Q: The target is a bacterial CoA-binding domain-containing protein.

Target sequence: MERNKLIAVVGVSENPDKTGFKIFTDLLRAGFKVVAIGIRSGTVAGKPIYKSLKDLPVKPDMILTVVPPAGTDKIVDDAIYLGIKEVWMQPGSQSETAVQKAKAAEMKVTESGCFMLIHGIW

Starting nanobody, numbered sequentially along the chain: QVQLVESGGGLVQAGGSLRLSCAASGLTFRNSLMAWFRRAPGKEREFVAAIFVLYDVTYYADSVKGRFTISRDHAKNTVSLQMNSLRPEDTAVYYCAAVRLRPMLEPRSESTYDYWGQGTRVTVSA

Structure prediction before any mutation:
Amino acid sequence: MERNKLIAVVGVSENPDKTGFKIFTDLLRAGFKVVAIGIRSGTVAGKPIYKSLKDLPVKPDMILTVVPPAGTDKIVDDAIYLGIKEVWMQPGSQSETAVQKAKAAEMKVTESGCFMLIHGIW
Amino acid sequence: QVQLVESGGGLVQAGGSLRLSCAASGLTFRNSLMAWFRRAPGKEREFVAAIFVLYDVTYYADSVKGRFTISRDHAKNTVSLQMNSLRPEDTAVYYCAAVRLRPMLEPRSESTYDYWGQGTRVTVSA
């Protein structure tokens, strides 16, 4: 089951009105193993927000992007360098450049569809 | 000072169960990677299971997968290893190990861990 995968949610902040906060907290409540990546340090649901993938204590299995396309492009570069094997780009975060780079690096890429809807969380 | 104290070892017949516990002190429990390793007579110490306490992310050696379960108890600052369907080849001294979280840890590597318990002996008779 997908619940054994460690998912890095990219685009998390402490603001509960933001989509990244909602996705992170709803995944956690649904039993997913999640770590938070965001541009500002902080804490959400007792979990730290890391500023980059390389700061994580363990390599995630999948990256879930909840950032503008330019942010997705940057995070995919980092993911390739670290050997992360899967990226899911939420609606509004797709980058054609990031998709092409990730596919060339043999990552599994999901570039359409909402992870939350597909897994029955929303 | 970090201390890890194992308990729960003993003699059990094949097919039986044991539950090992590791009490951690002097360490921020939720911000640690904890593991069980074992050393069988005449063999090198080998990885058994690990848990990133904060994230509840677990790892298992192939030889124990499906039979052993690692878990954590935040209230007691303990990590447990539930060992079911025990076999004579599970006979070993079991060691608790820990490390403070830092970037890009390797959970299966013995060299990852800074702190070690004294071990608890498990003997599985035929």

A: Every structure and binding outcome here comes from prediction rather than measurement.

Q: Is the nanobody's F52H variant predicted to bind less well than the starting design, our first reference?

A: Yes, much weaker binding is predicted. F52, in the binder's CDR2 loop, rests against target P57 and V58. With histidine, no reliable bound arrangement emerges, perhaps because a polar ring suits this nonpolar patch poorly.

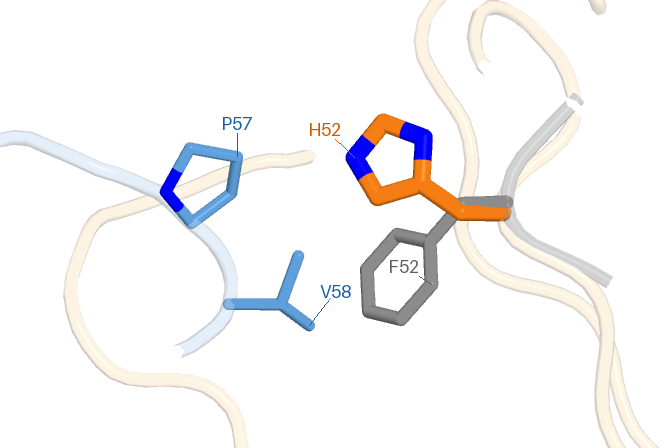
F52H beside target P57 and V58, with the old side chain gray, the new one orange and target residues blue. The close-ups each come from a single predicted structure, whose polar contacts are dashed; some don't hold up in repeat predictions, and the text doesn't count them.

Q: Would L54Y, V57T and L105F together strengthen the binder's modelled grip?

A: No, the predicted grip is far weaker. In the reference, L54 touches target K47 and makes a backbone hydrogen bond to it, V57 meets target L6 and K33, and L105 in CDR3 bonds backbone to backbone with target P57. The variant cannot be placed with confidence, and no single edit can be blamed.

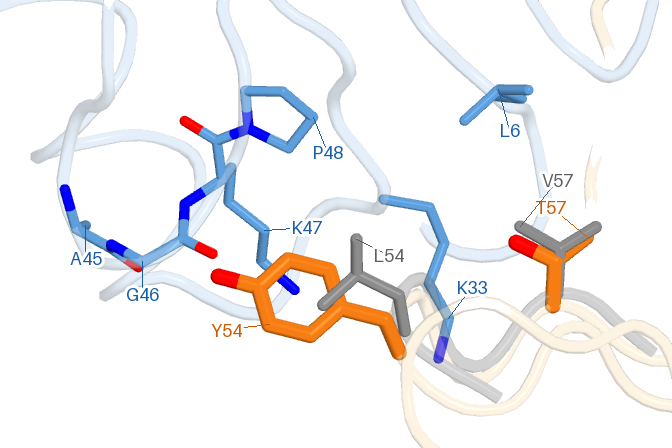
L54Y and V57T overlaid on the reference pose, near target L6, K33, G46, K47 and P48.

Q: Is it correct to say that V57A outperforms the reference?

A: Correct; it is predicted to bind better and becomes the reference. Valine lies against target L6 and K33, whereas alanine only grazes them. Reduced contact does not itself explain a gain, though a smaller side chain may let CDR2 settle more comfortably.

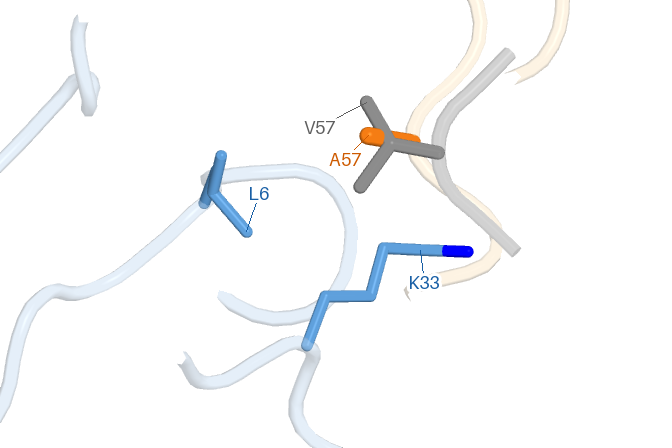
V57A next to target L6 and K33.

Q: True or false: D56Y with M104V would cost the binder some predicted binding.

A: True, the predicted loss is large. Binder D56 forms a salt bridge and a backbone hydrogen bond with target K33. M104 in CDR3 lies against target L56 and V58 and pairs its backbone with target L56 and P57. The variant has no dependable pose; losing the charge, shortening the flexible methionine, or both could be responsible.

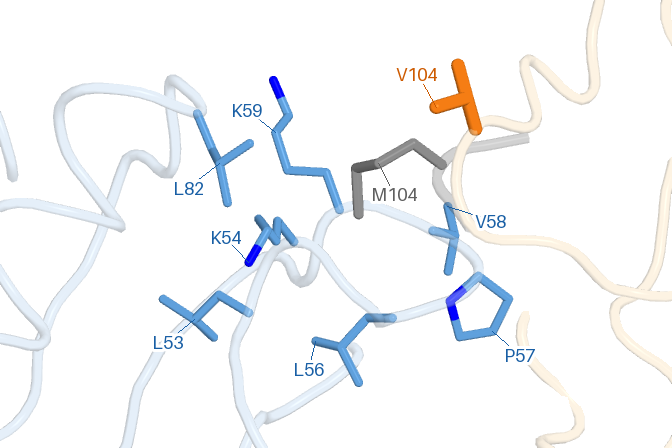
M104V among target K54, L56, P57, V58 and K59.

Q: Does Y55F with D56A weaken computed binding?

A: No, it strengthens predicted binding, and both edits carry forward. Binder Y55 touches target V35 and hydrogen-bonds to target Y50; phenylalanine gives up that bond and contacts the target's nonpolar L6, V35 and P57. A56 loses the salt bridge to target K33 but keeps the backbone bond. Elsewhere, binder R30 gains a hydrogen bond to the target's G46 backbone, L54 reaches target P48, and P107 meets target V58. This step alone cannot divide the credit.

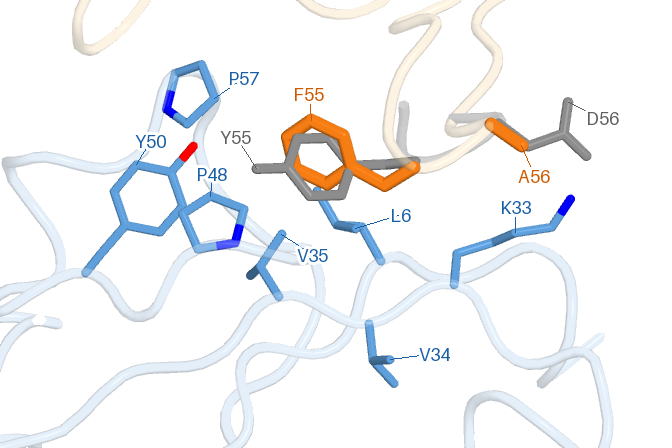
Y55F and D56A with target L6, K33, V35, Y50 and P57.

Q: Is weaker binding predicted for L54V with L105T?

A: Yes, far weaker binding is predicted, with no trustworthy pose. Binder L54 spans target K47 and P48, and both edited residues make backbone hydrogen bonds, L105 to target P57. Valine and threonine are shorter and branch close to the backbone, which might disturb either site.

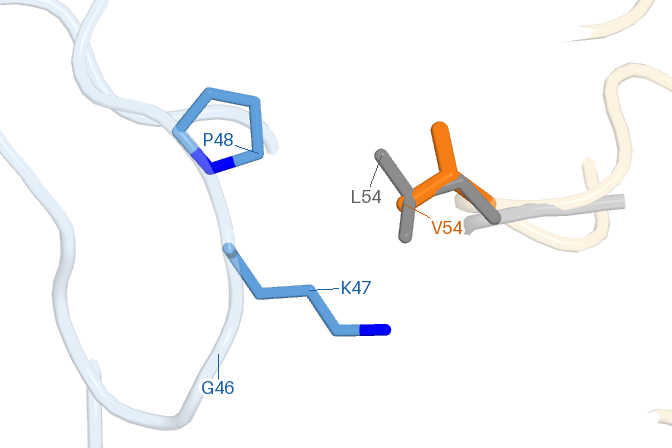
L54V beside target G46, K47 and P48.

Q: Would L54R, F55V and M104F tighten the predicted grip?

A: No, the modelled grip weakens sharply, and no clear binding position remains. Arginine brings positive charge near target K47, valine offers less surface to target L6, V35 and P57, and a rigid ring replaces the methionine lying along target L56, V58 and K59. Any of these could contribute.

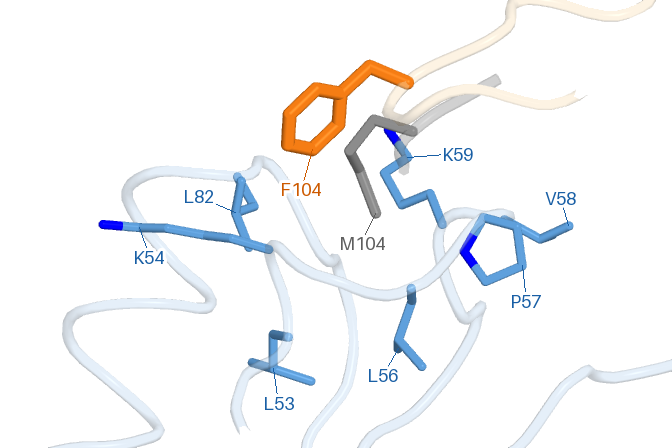
M104F among target K54, L56, P57, V58 and K59.

Q: Is it correct to say that the F52V, F55Y, L105I variant outperforms the reference?

A: Incorrect; it is predicted to underperform by a wide margin. V52 keeps target V58 but loses P57. Y55 leaves target L6 and P57 for V34 and K47, still touching V35 and now hydrogen-bonding to Y50. I105 preserves the backbone bond to target P57, while binder P107 loses target V58. The edits' separate effects are unresolved here.

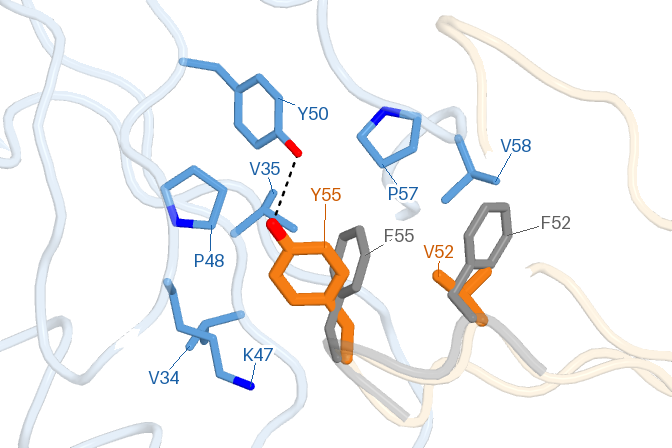
F55Y and F52V with target V34, V35, K47, Y50, P57 and V58.

Q: True or false: F52L, L101D and L105F would cost some predicted binding.

A: True, much of the computed binding is lost, and the variant's placement is uncertain. All three original residues meet target P57: F52 and L101 through nonpolar contact, L105 through its backbone. A charged aspartate beside that proline may be unfavorable, but its effect is not isolated.

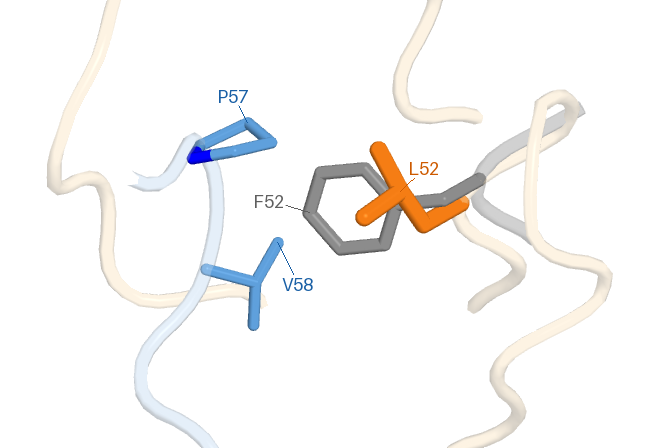
F52L beside target P57 and V58.

Q: Does A56D weaken modelled binding?

A: No, predicted binding looks unaffected, so the reference keeps A56. Aspartate trades the backbone bond to target K33 for close contact and a salt bridge, and binder F55 picks up target Y50. The charge pair apparently adds little overall, which suggests that Y55F drives the earlier paired gain.

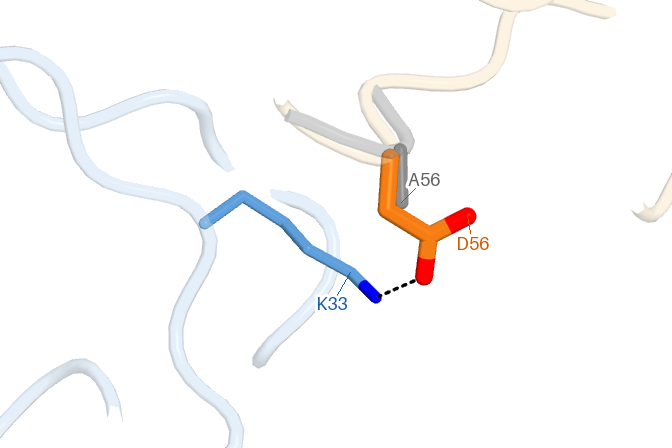
A56D next to target K33.

Q: Is the variant with F55Y alone predicted to bind less well than the reference?

A: Yes, much poorer binding is predicted. The ring keeps target V35 but exchanges L6 and P57 for V34 and K47. Binder R30 loses its bond to target G46, and L54 loses target P48. The added hydroxyl seems to displace the ring from its nonpolar seat, unsettling nearby contacts.

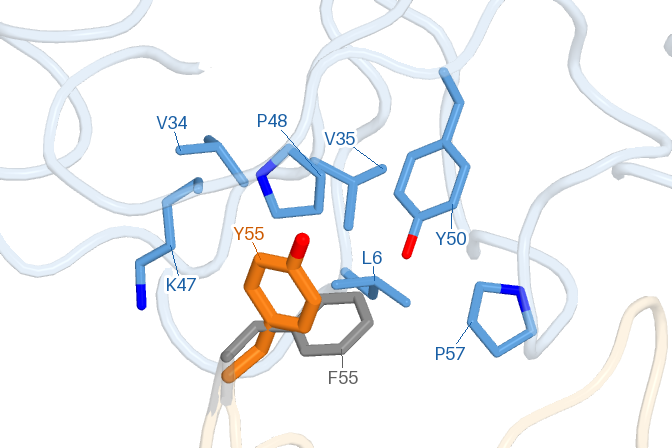
F55Y among target L6, V34, V35, K47, Y50 and P57.

Q: Would A57G strengthen the modelled grip?

A: No, the expected grip is far weaker. Alanine just brushes target L6, and glycine makes no lasting contact. Since alanine also beats valine, a methyl group may be the best compromise, avoiding both crowding and the backbone flexibility of glycine.

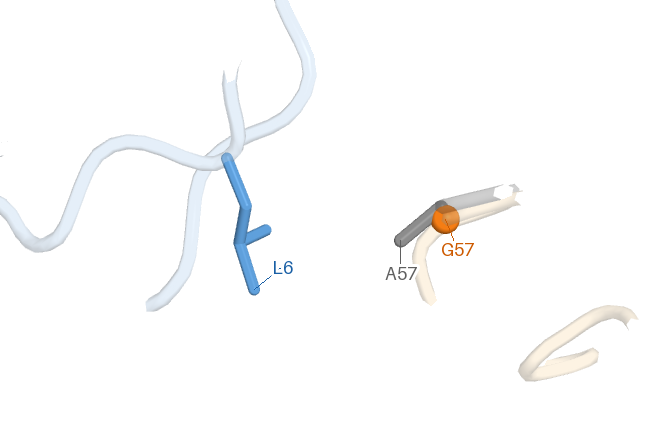
A57G beside target L6.

Q: Is it correct to say that N31D, F52V and A56D together outperform the reference?

A: Correct; the variant binds better in the predictions and becomes the reference. Binder position 31, in CDR1, has no persistent target contact before or after. V52 keeps target V58 and releases P57, while D56 forms the salt bridge with target K33. Binder F55 gains target Y50, and L54 no longer leans on target K47. These contacts do not clearly explain the gain. A56D alone is neutral, so the other edits or the combination presumably matter.

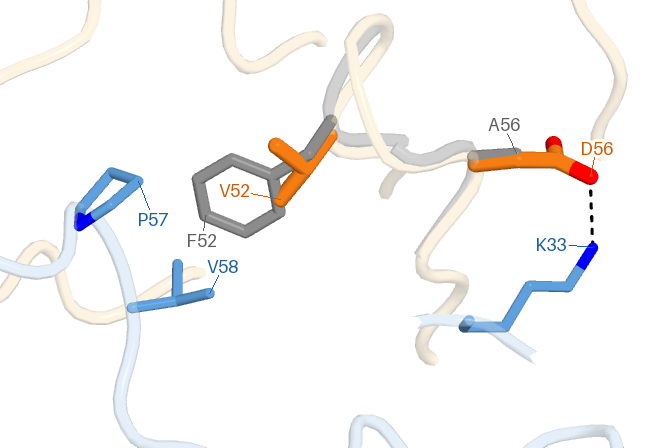
F52V and A56D with target K33, P57 and V58.

Q: True or false: R30Y with F55E would cost some computed binding.

A: True, a heavy loss is predicted, without a convincing bound structure. R30 in CDR1 hydrogen-bonds to the target's G46 backbone, and F55 nestles against target V35, Y50 and P57. Glutamate probably suits that hydrophobic surface poorly, although removing the arginine may also hurt.

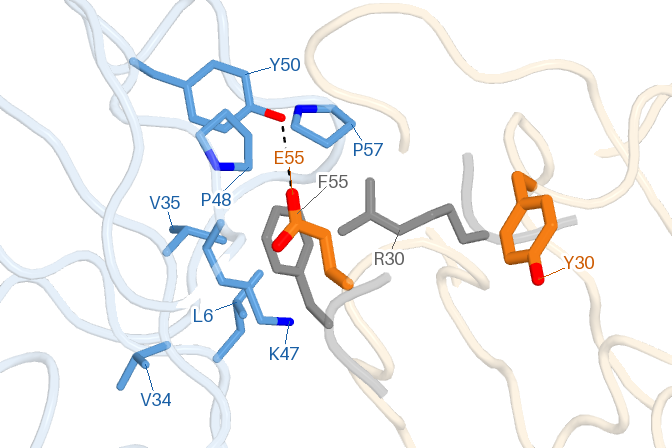
F55E and R30Y with target V35, K47, P48, Y50 and P57.

Q: Does L105N weaken modelled binding?

A: Yes, the predictions say it does. Asparagine keeps the backbone pairing with target P57 and adds another hydrogen bond to that residue's backbone, so the contacts do not explain the loss. Stripping water from the polar amide may cost more than the bond returns.

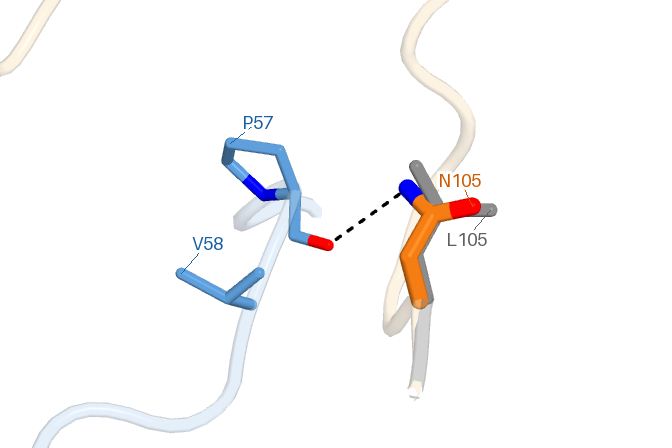
L105N beside target P57 and V58.

Q: Which design ranks highest overall?

A: The one carrying N31D, F52V, Y55F and V57A, with position 56 back at its original aspartate. It is predicted to bind far better than the start, and its interface is modelled with confidence.

Its sequence: QVQLVESGGGLVQAGGSLRLSCAASGLTFRDSLMAWFRRAPGKEREFVAAIVVLFDATYYADSVKGRFTISRDHAKNTVSLQMNSLRPEDTAVYYCAAVRLRPMLEPRSESTYDYWGQGTRVTVSA

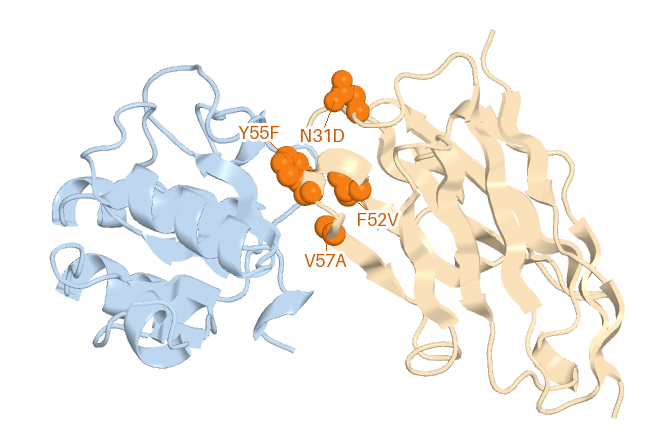
The whole final complex, with the target pale blue, the binder pale orange and side chains that differ from the start as orange spheres.

Q: What does this target want from a binder?

A: The predictions favor nonpolar contact around target P57 and V58, supported by backbone hydrogen bonds. In CDR2, the clearest preferences are phenylalanine at 55, against target V35, Y50 and P57, and alanine at 57, beside target L6. Position 52 accommodates phenylalanine or, in the best combination, valine, while 56 accepts alanine or aspartate opposite target K33.

The favored design also keeps R30 and L54 along the target's G46 to P48 loop, and L101, P103, M104, L105 and P107 along target K54 to K59, with M104 and L105 supplying backbone bonds. Of these binder residues, only L105 is varied alone, so the other preferences are less certain.

The predictions argue against histidine at 52, tyrosine at 55, glycine at 57 and asparagine at 105. At these positions, a well-fitting nonpolar side chain appears to matter more than added polarity or flexibility.